Substitutions in a minibinder against ANT(9)

An arginine that reached from a target helix to the binder's backbone was the most distinctive residue of this site on ANT(9), a bacterial aminoglycoside nucleotidyltransferase. The binder was a 64-residue miniprotein. All structures and outcomes described here were computed predictions, and none was measured.

Target sequence: MGPKATEVIEPVPMTDIRKAIKESLPGLIASINGDERNVILTLARMWLTASTGEIRSKDLAAEWAIPQLPDEHATLLNKAREAYLGECVDKWEGMESEVAELVNHMKKSIESSLNIQLPFRIV

Starting binder: VPRRGNPRSAKALRAQARGLRKLAAAEAEFAELQRQGDTGPRAREVRSRVYQLRYFLRLINPND

In silico complex, binder last:
């Protein structure tokens, strides 16, 4: 079911994808200073994949995530998307607190999505 | 005419290089285990590591 031509599917088991996302989160977040655009967009890609099983480009993952965020967070994610597309400056000076809040929100959303994708649960 | 993005992250480029080296090593180990006919826990663990590294490299692709 899902997209055909734009779905970038390696035959990678979802259990390995989930494990890779879970294990990569702390290091990715720890590397955010000086790499804010890339880390924010990679978190959006992780969130999309954890939620849908699909792998999409940074800009498409951001477009998927933005409607699901409170306005303040969505504005920052869209800034990262626009910077990726070359449409605004890639500067984050003075935004450390807002970025940390966005990152924490996406981290929790990813973790929640990983738990929902777990094997069938006993009632 | 391809869209031009911001310069690539130096951190992402270094992570990609390290990940590619790890992937090559894991693929070689898995190929050796396959030649030995090993289908046990070690072979499954190495196969999972290959899959995880392939996904990780897709995830962090620095090309922009």

That arginine, target R45, hydrogen-bonded to the backbone of binder R58 and L59 in helix 2, while the binder's opening loop and helix 1 lay near target D35 and R37. Each step altered the working design, the best so far, and was compared with it.

1. If tested, R3K with I60M should come out behind the working design. Binder R3, in the opening loop, had made no lasting contact, and I60 in helix 2 had only grazed target R45. The variant could not be placed reliably, and those sparse contacts did not explain the loss.

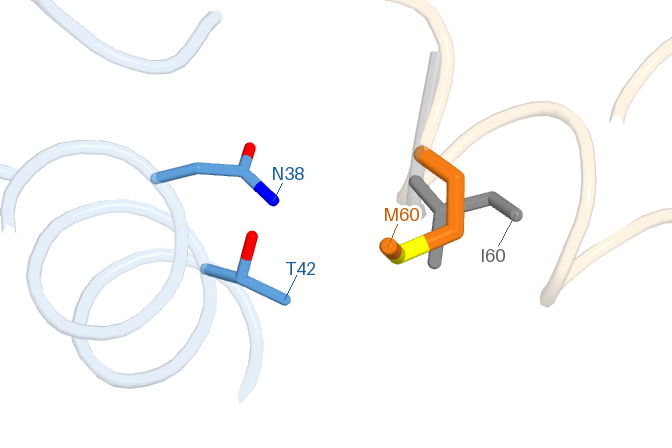
I60M is shown near target N38 and T42, with the old side chain gray, the new one orange and target residues blue. Here and below, any dashes link polar atoms that lie close in one sampled model; only those that persist from model to model count as bonds in the text.

2. Checked in silico, R4G with Q52M looked like a large downgrade. Binder Q52 in helix 2 had hydrogen-bonded to target D16 and rested against K19 and A20, whereas loop residue R4 had only brushed target G86. Methionine cannot replace that hydrogen bond, and glycine may have loosened the loop, but the variant's placement was too uncertain to tell.

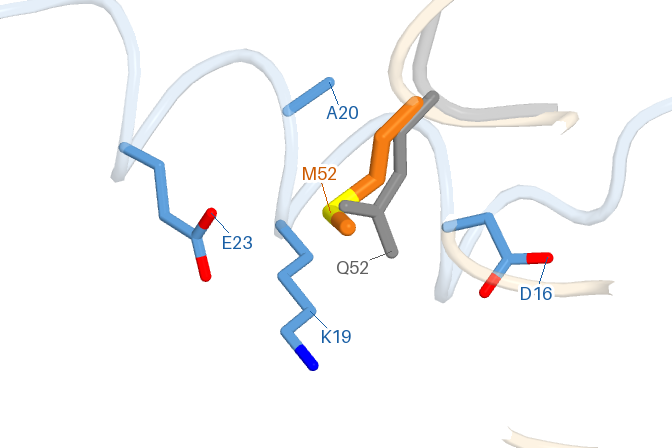
Q52M is shown with target D16, K19, A20 and E23.

3. The modelled interaction of the Y55R and R58S variant lost much strength against the working design. In helix 2, binder Y55 had covered a largely nonpolar patch of target I17, A20, I21, T49 and I55, and binder R58 had touched target V8 as well as R45. No dependable complex emerged. A charge on that patch was plausibly costly, although shortening R58 may also have mattered.

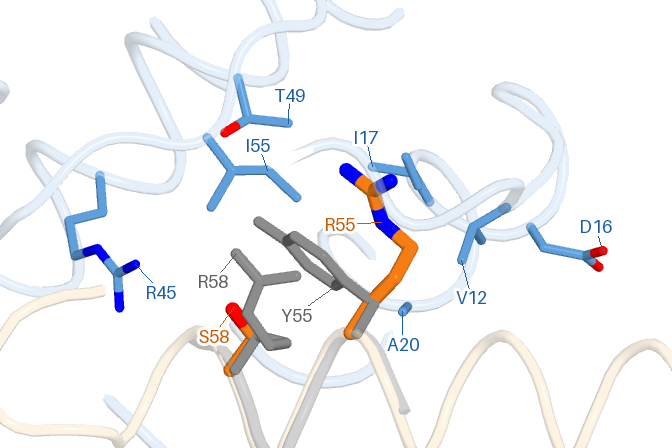
Y55R and R58S are laid onto the earlier design's pose, near target I17, A20, R45, T49 and I55.

4. With R3K and Q52A in place, predicted binding was weaker than for the working design. The binding geometry was unresolved, but alanine lacks the amide that had linked binder Q52 to target D16. Both replacements of Q52 thus accompanied losses, though neither was tried alone.

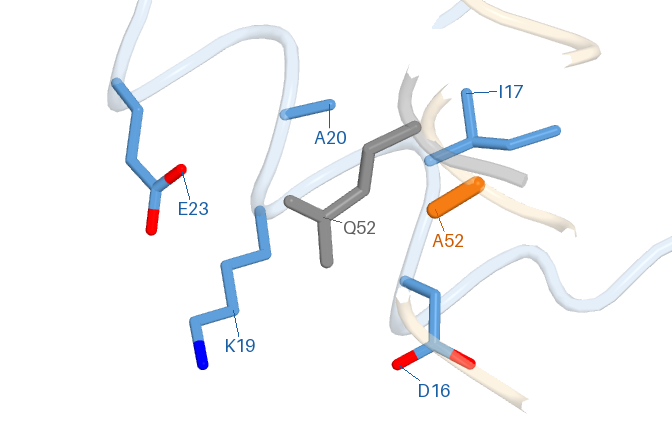
Q52A is shown with target D16, K19 and A20.

5. K11Q was evaluated next, and gave a looser predicted binder than the working design. Binder K11 in helix 1 had donated hydrogen bonds to the backbone of target S31 and N33 while lying against D35. The variant had no trustworthy placement, but shorter, neutral glutamine probably suited this oxygen-rich spot less well.

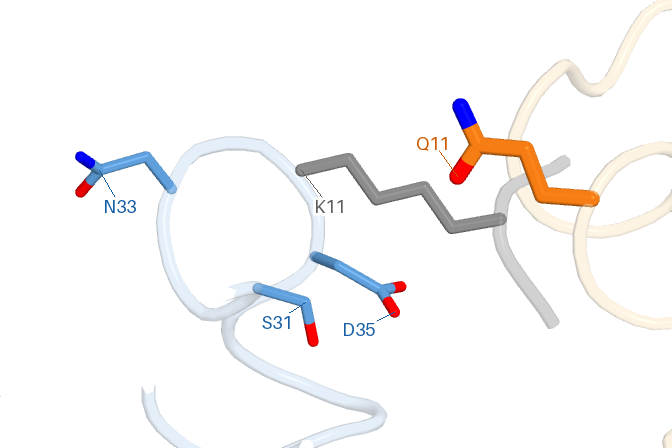
K11Q is shown with target S31, N33 and D35.

6. G5Y with N61R was expected to come out behind the working design if tested. Both were binder loop positions: G5 had no persistent partner, and N61 had only skimmed target R45 and K58. The new arrangement was uncertain, and the old contacts left the decline unexplained.

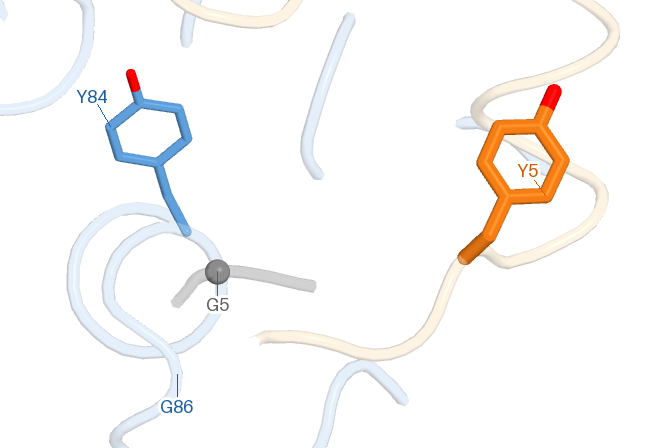
G5Y is laid onto the earlier design's pose, near target Y84 and G86.

7. A computational check of S48A with D64N pointed to a large downgrade. Binder S48 in helix 2 had hydrogen-bonded to target D16, and terminal D64 had scarcely reached target Y84. Losing the serine hydroxyl or the aspartate charge could have hurt, and without a reliable complex neither could be singled out.

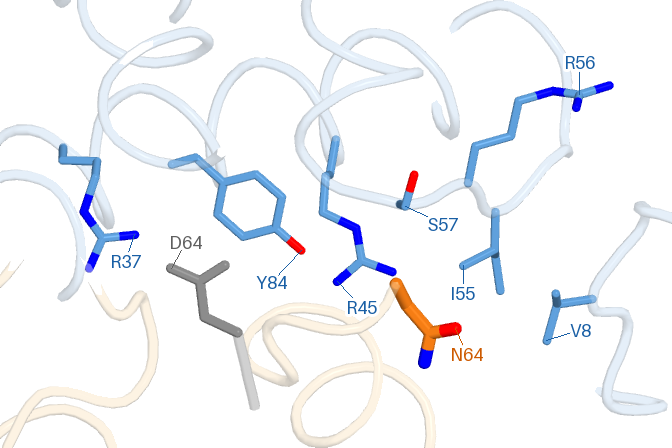
D64N is laid onto the earlier design's pose, near target R45, S57 and Y84.

8. The computed interaction of the K11A variant lost a great deal of strength against the working design. Its position on the target was unsettled, but alanine could not make lysine's hydrogen bonds to target S31 and N33. The loss exceeded that with glutamine, suggesting that reach and hydrogen bonding mattered here alongside charge.

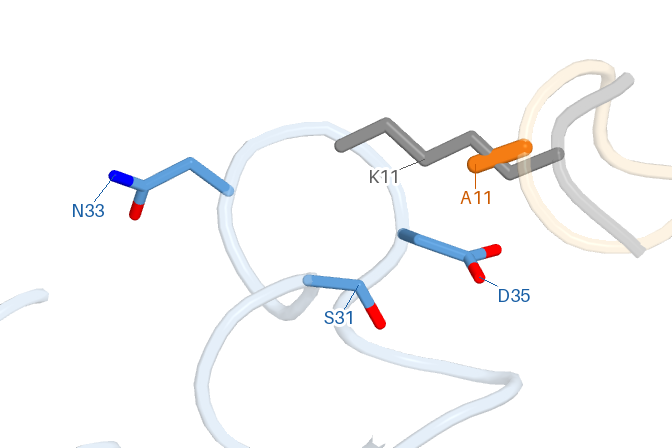
K11A is shown with target S31, N33 and D35.

9. With R8P in place, predicted binding was far stronger, and this variant became the working design. Neither residue at this loop position held a steady contact. Nearby, however, binder N6 gained a backbone hydrogen bond to target R37 and contact with D90, and binder S9 settled against target D35. Proline restricts the backbone and may have held the loop in a shape suited to binding.

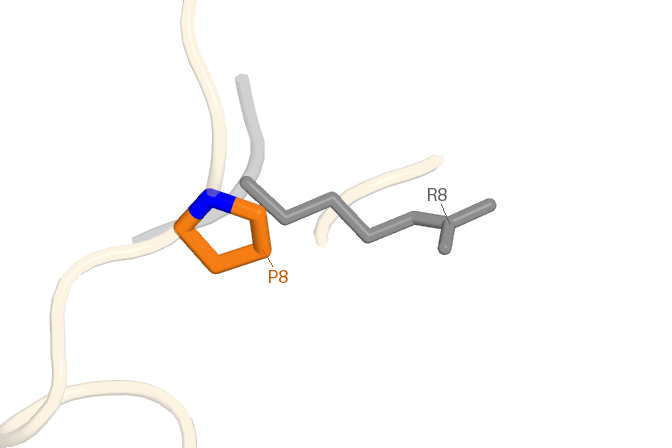
R8P is shown with no target residue close enough to be drawn.

10. Evaluating S48R with Y55V gave a tighter predicted binder, and both were carried forward. Binder R48 lay against target D16 without serine's hydrogen bond. V55 kept contact with target I17 and A20 and added V12, while binder L59 took over target I21, T49 and I55 from the tyrosine. Binder Q52 lost touch with target A20. The smaller valine may have let leucine settle into the nonpolar patch, though this step alone could not assign credit.

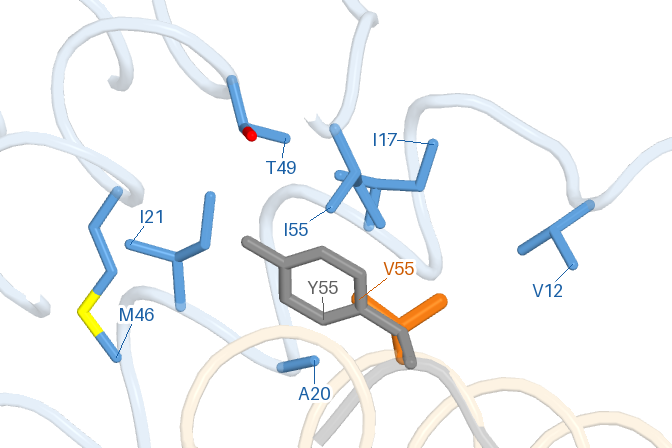
Y55V is shown with target V12, I17, A20, I21, T49 and I55.

11. If tested, N6L with Y51I should come out level with the working design, which was retained. In the loop, L6 still touched target D90 but lost asparagine's hydrogen bond to the A83 backbone. In helix 2, I51 kept target D16 but gave up V12 and P13. Binder L59 gained target M46, perhaps offsetting those losses.

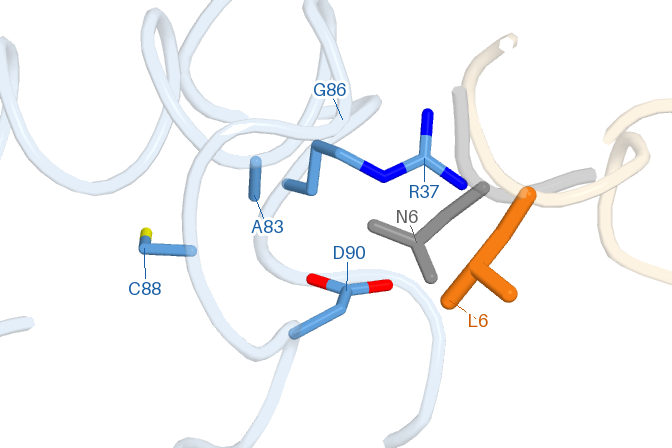
N6L is shown with target R37, A83 and D90.

12. Checked in silico, the reversal V55Y looked like a large downgrade. Tyrosine reclaimed target I21 and I55 but lost V12 and A20, and binder L59 moved from target I21 toward T42 and M46. Binder Y51 and Q52 also lost their packing against target D16 and K19, respectively. This isolated valine's advantage with R48 present, and suggested that the bulky ring disturbed the seating of helix 2.

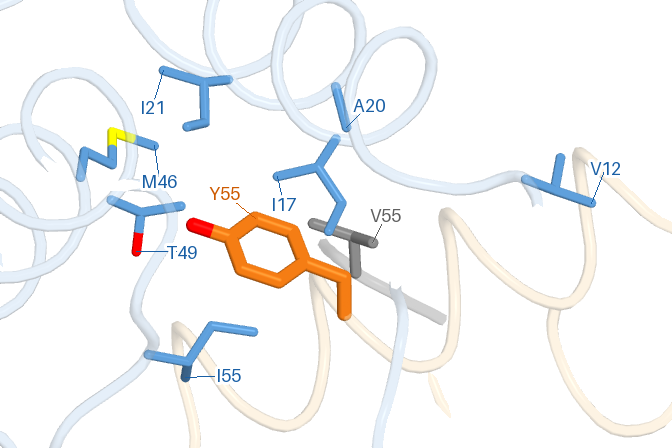
V55Y is shown with target I17, I21, M46 and I55.

13. With P62I in place, predicted binding was about the same as for the working design, so proline stayed. In the binder's closing loop, P62 had lightly touched target N38, K58 and Y84, whereas isoleucine brushed only K58. Binder L59 again gained target M46, without evident benefit.

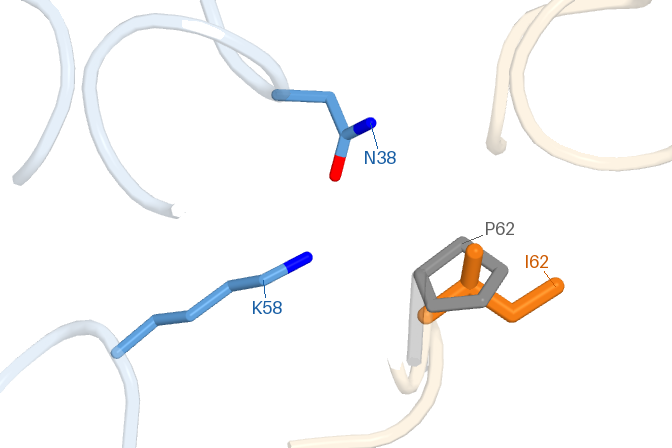
P62I is shown with target N38 and K58.

14. Y51R with N61D, when evaluated, gave a binder predicted to be as tight as the working design, and was not kept. Binder R51 traded tyrosine's packing for a salt bridge to target D16, which binder R48 stopped touching. Loop residue D61 preserved a backbone hydrogen bond to target K58, while binder D64 lost its own bond to K58 and rearranged around target S57 and Y84. These exchanges apparently balanced.

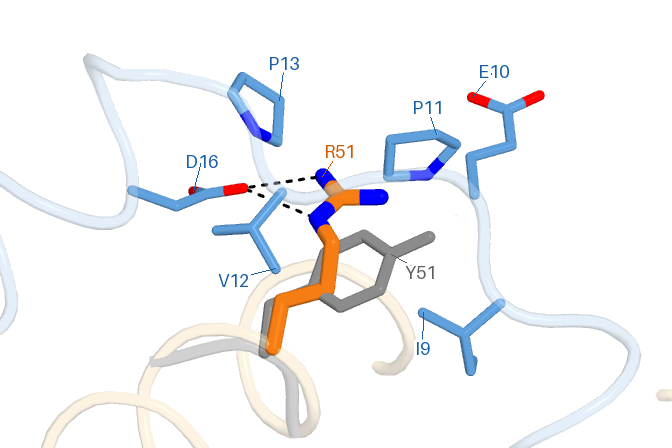
Y51R is shown with target V12, P13 and D16.

15. A15R with F56Y was evaluated, giving a tighter predicted binder that became the working design. In helix 1, A15 had lacked a stable partner, but R15 lay along target L28, hydrogen-bonded to S31 and formed a salt bridge with D35. In helix 2, Y56 touched target S24 as phenylalanine had. Binder L59 gained target M46, and binder D64 gained target S57 while losing a bond to Y84. Arginine's reach and charge offered the likelier explanation, but it was not tried alone.

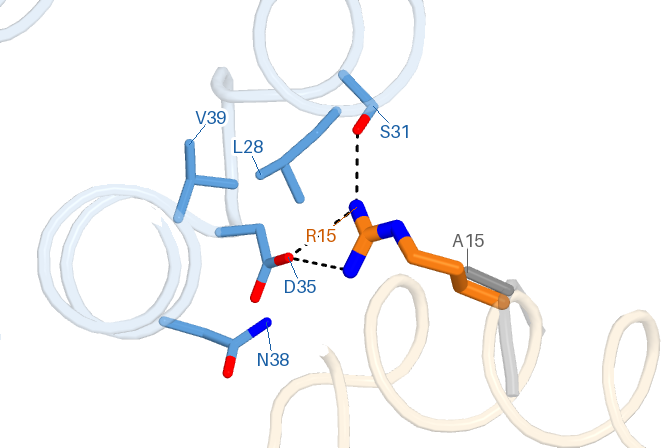
A15R is shown with target L28, S31 and D35.

16. R58G was expected to come out far behind the working design if tested. Binder R58 had leaned on target I55 and accepted a backbone hydrogen bond from R45. The variant could not be positioned with confidence. Glycine could in principle keep that bond, so lost packing or a less stable helix 2 seemed more likely causes.

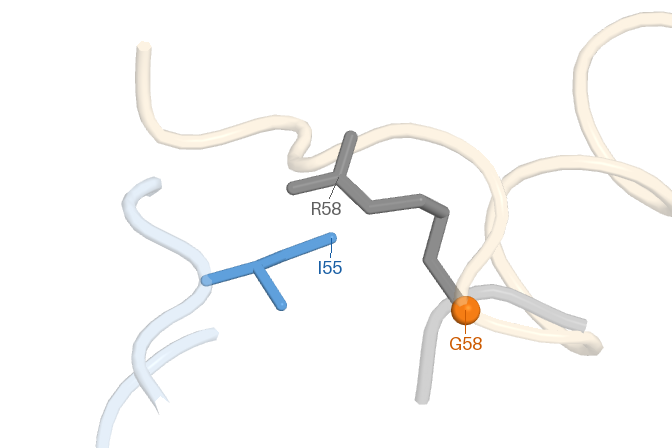
R58G is laid onto the earlier design's pose, beside target I55.

17. Checked in silico, P7E with Y51M looked like a wash and was not adopted. Loop residue E7 kept the hydrogen bond to target R37, which used the binder's backbone. M51 retained target V12 but lost P13 and D16, again suggesting that position 51 was tolerant.

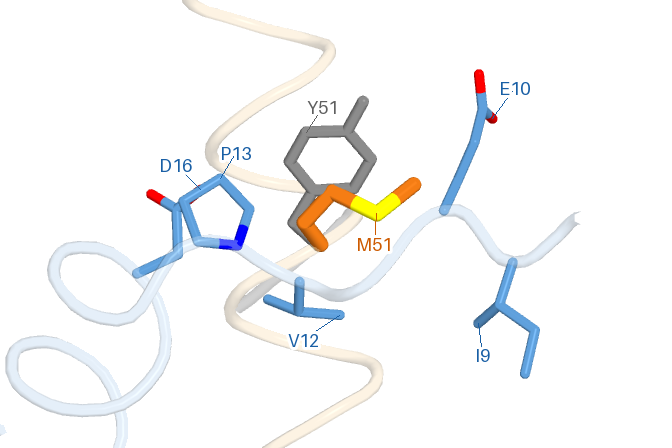
Y51M is shown with target V12, P13 and D16.

The best design came from step 15. It carried R8P, A15R, S48R, Y55V and F56Y, ranked far above the start, and had a confidently predicted interface.

Final binder: VPRRGNPPSAKALRRQARGLRKLAAAEAEFAELQRQGDTGPRAREVRRRVYQLRVYLRLINPND

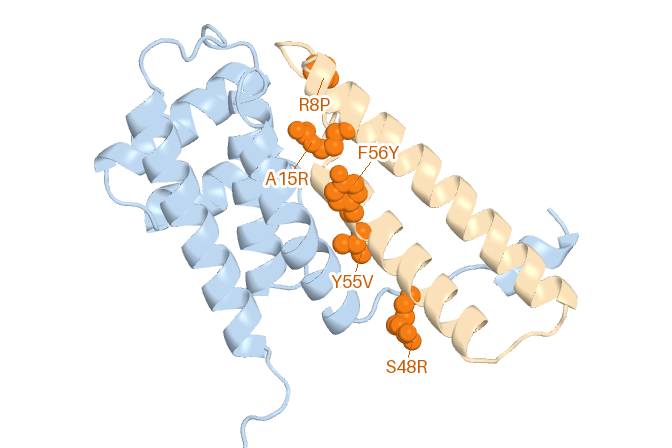
The final complex is shown with the target pale blue, the binder pale orange and side chains that differ from the start as orange spheres.

For this target, the predictions favored aliphatic side chains on the nonpolar patch around target I17, I21 and M46: a compact valine at binder position 55 and a leucine at 59. They favored long, positive side chains near target S31 and D35, clearly at binder position 11 and probably at 15. They also favored proline at binder position 8, apparently to shape the loop, arginine over glycine at 58, where the backbone met target R45, and, less certainly, a hydrogen-bonding glutamine at 52 facing target D16. Binder positions 51 and 62 tolerated the replacements tried. The predicted liabilities to avoid were a shorter, neutral residue at 11, a bulky ring or probably a charge at 55, and glycine at 58.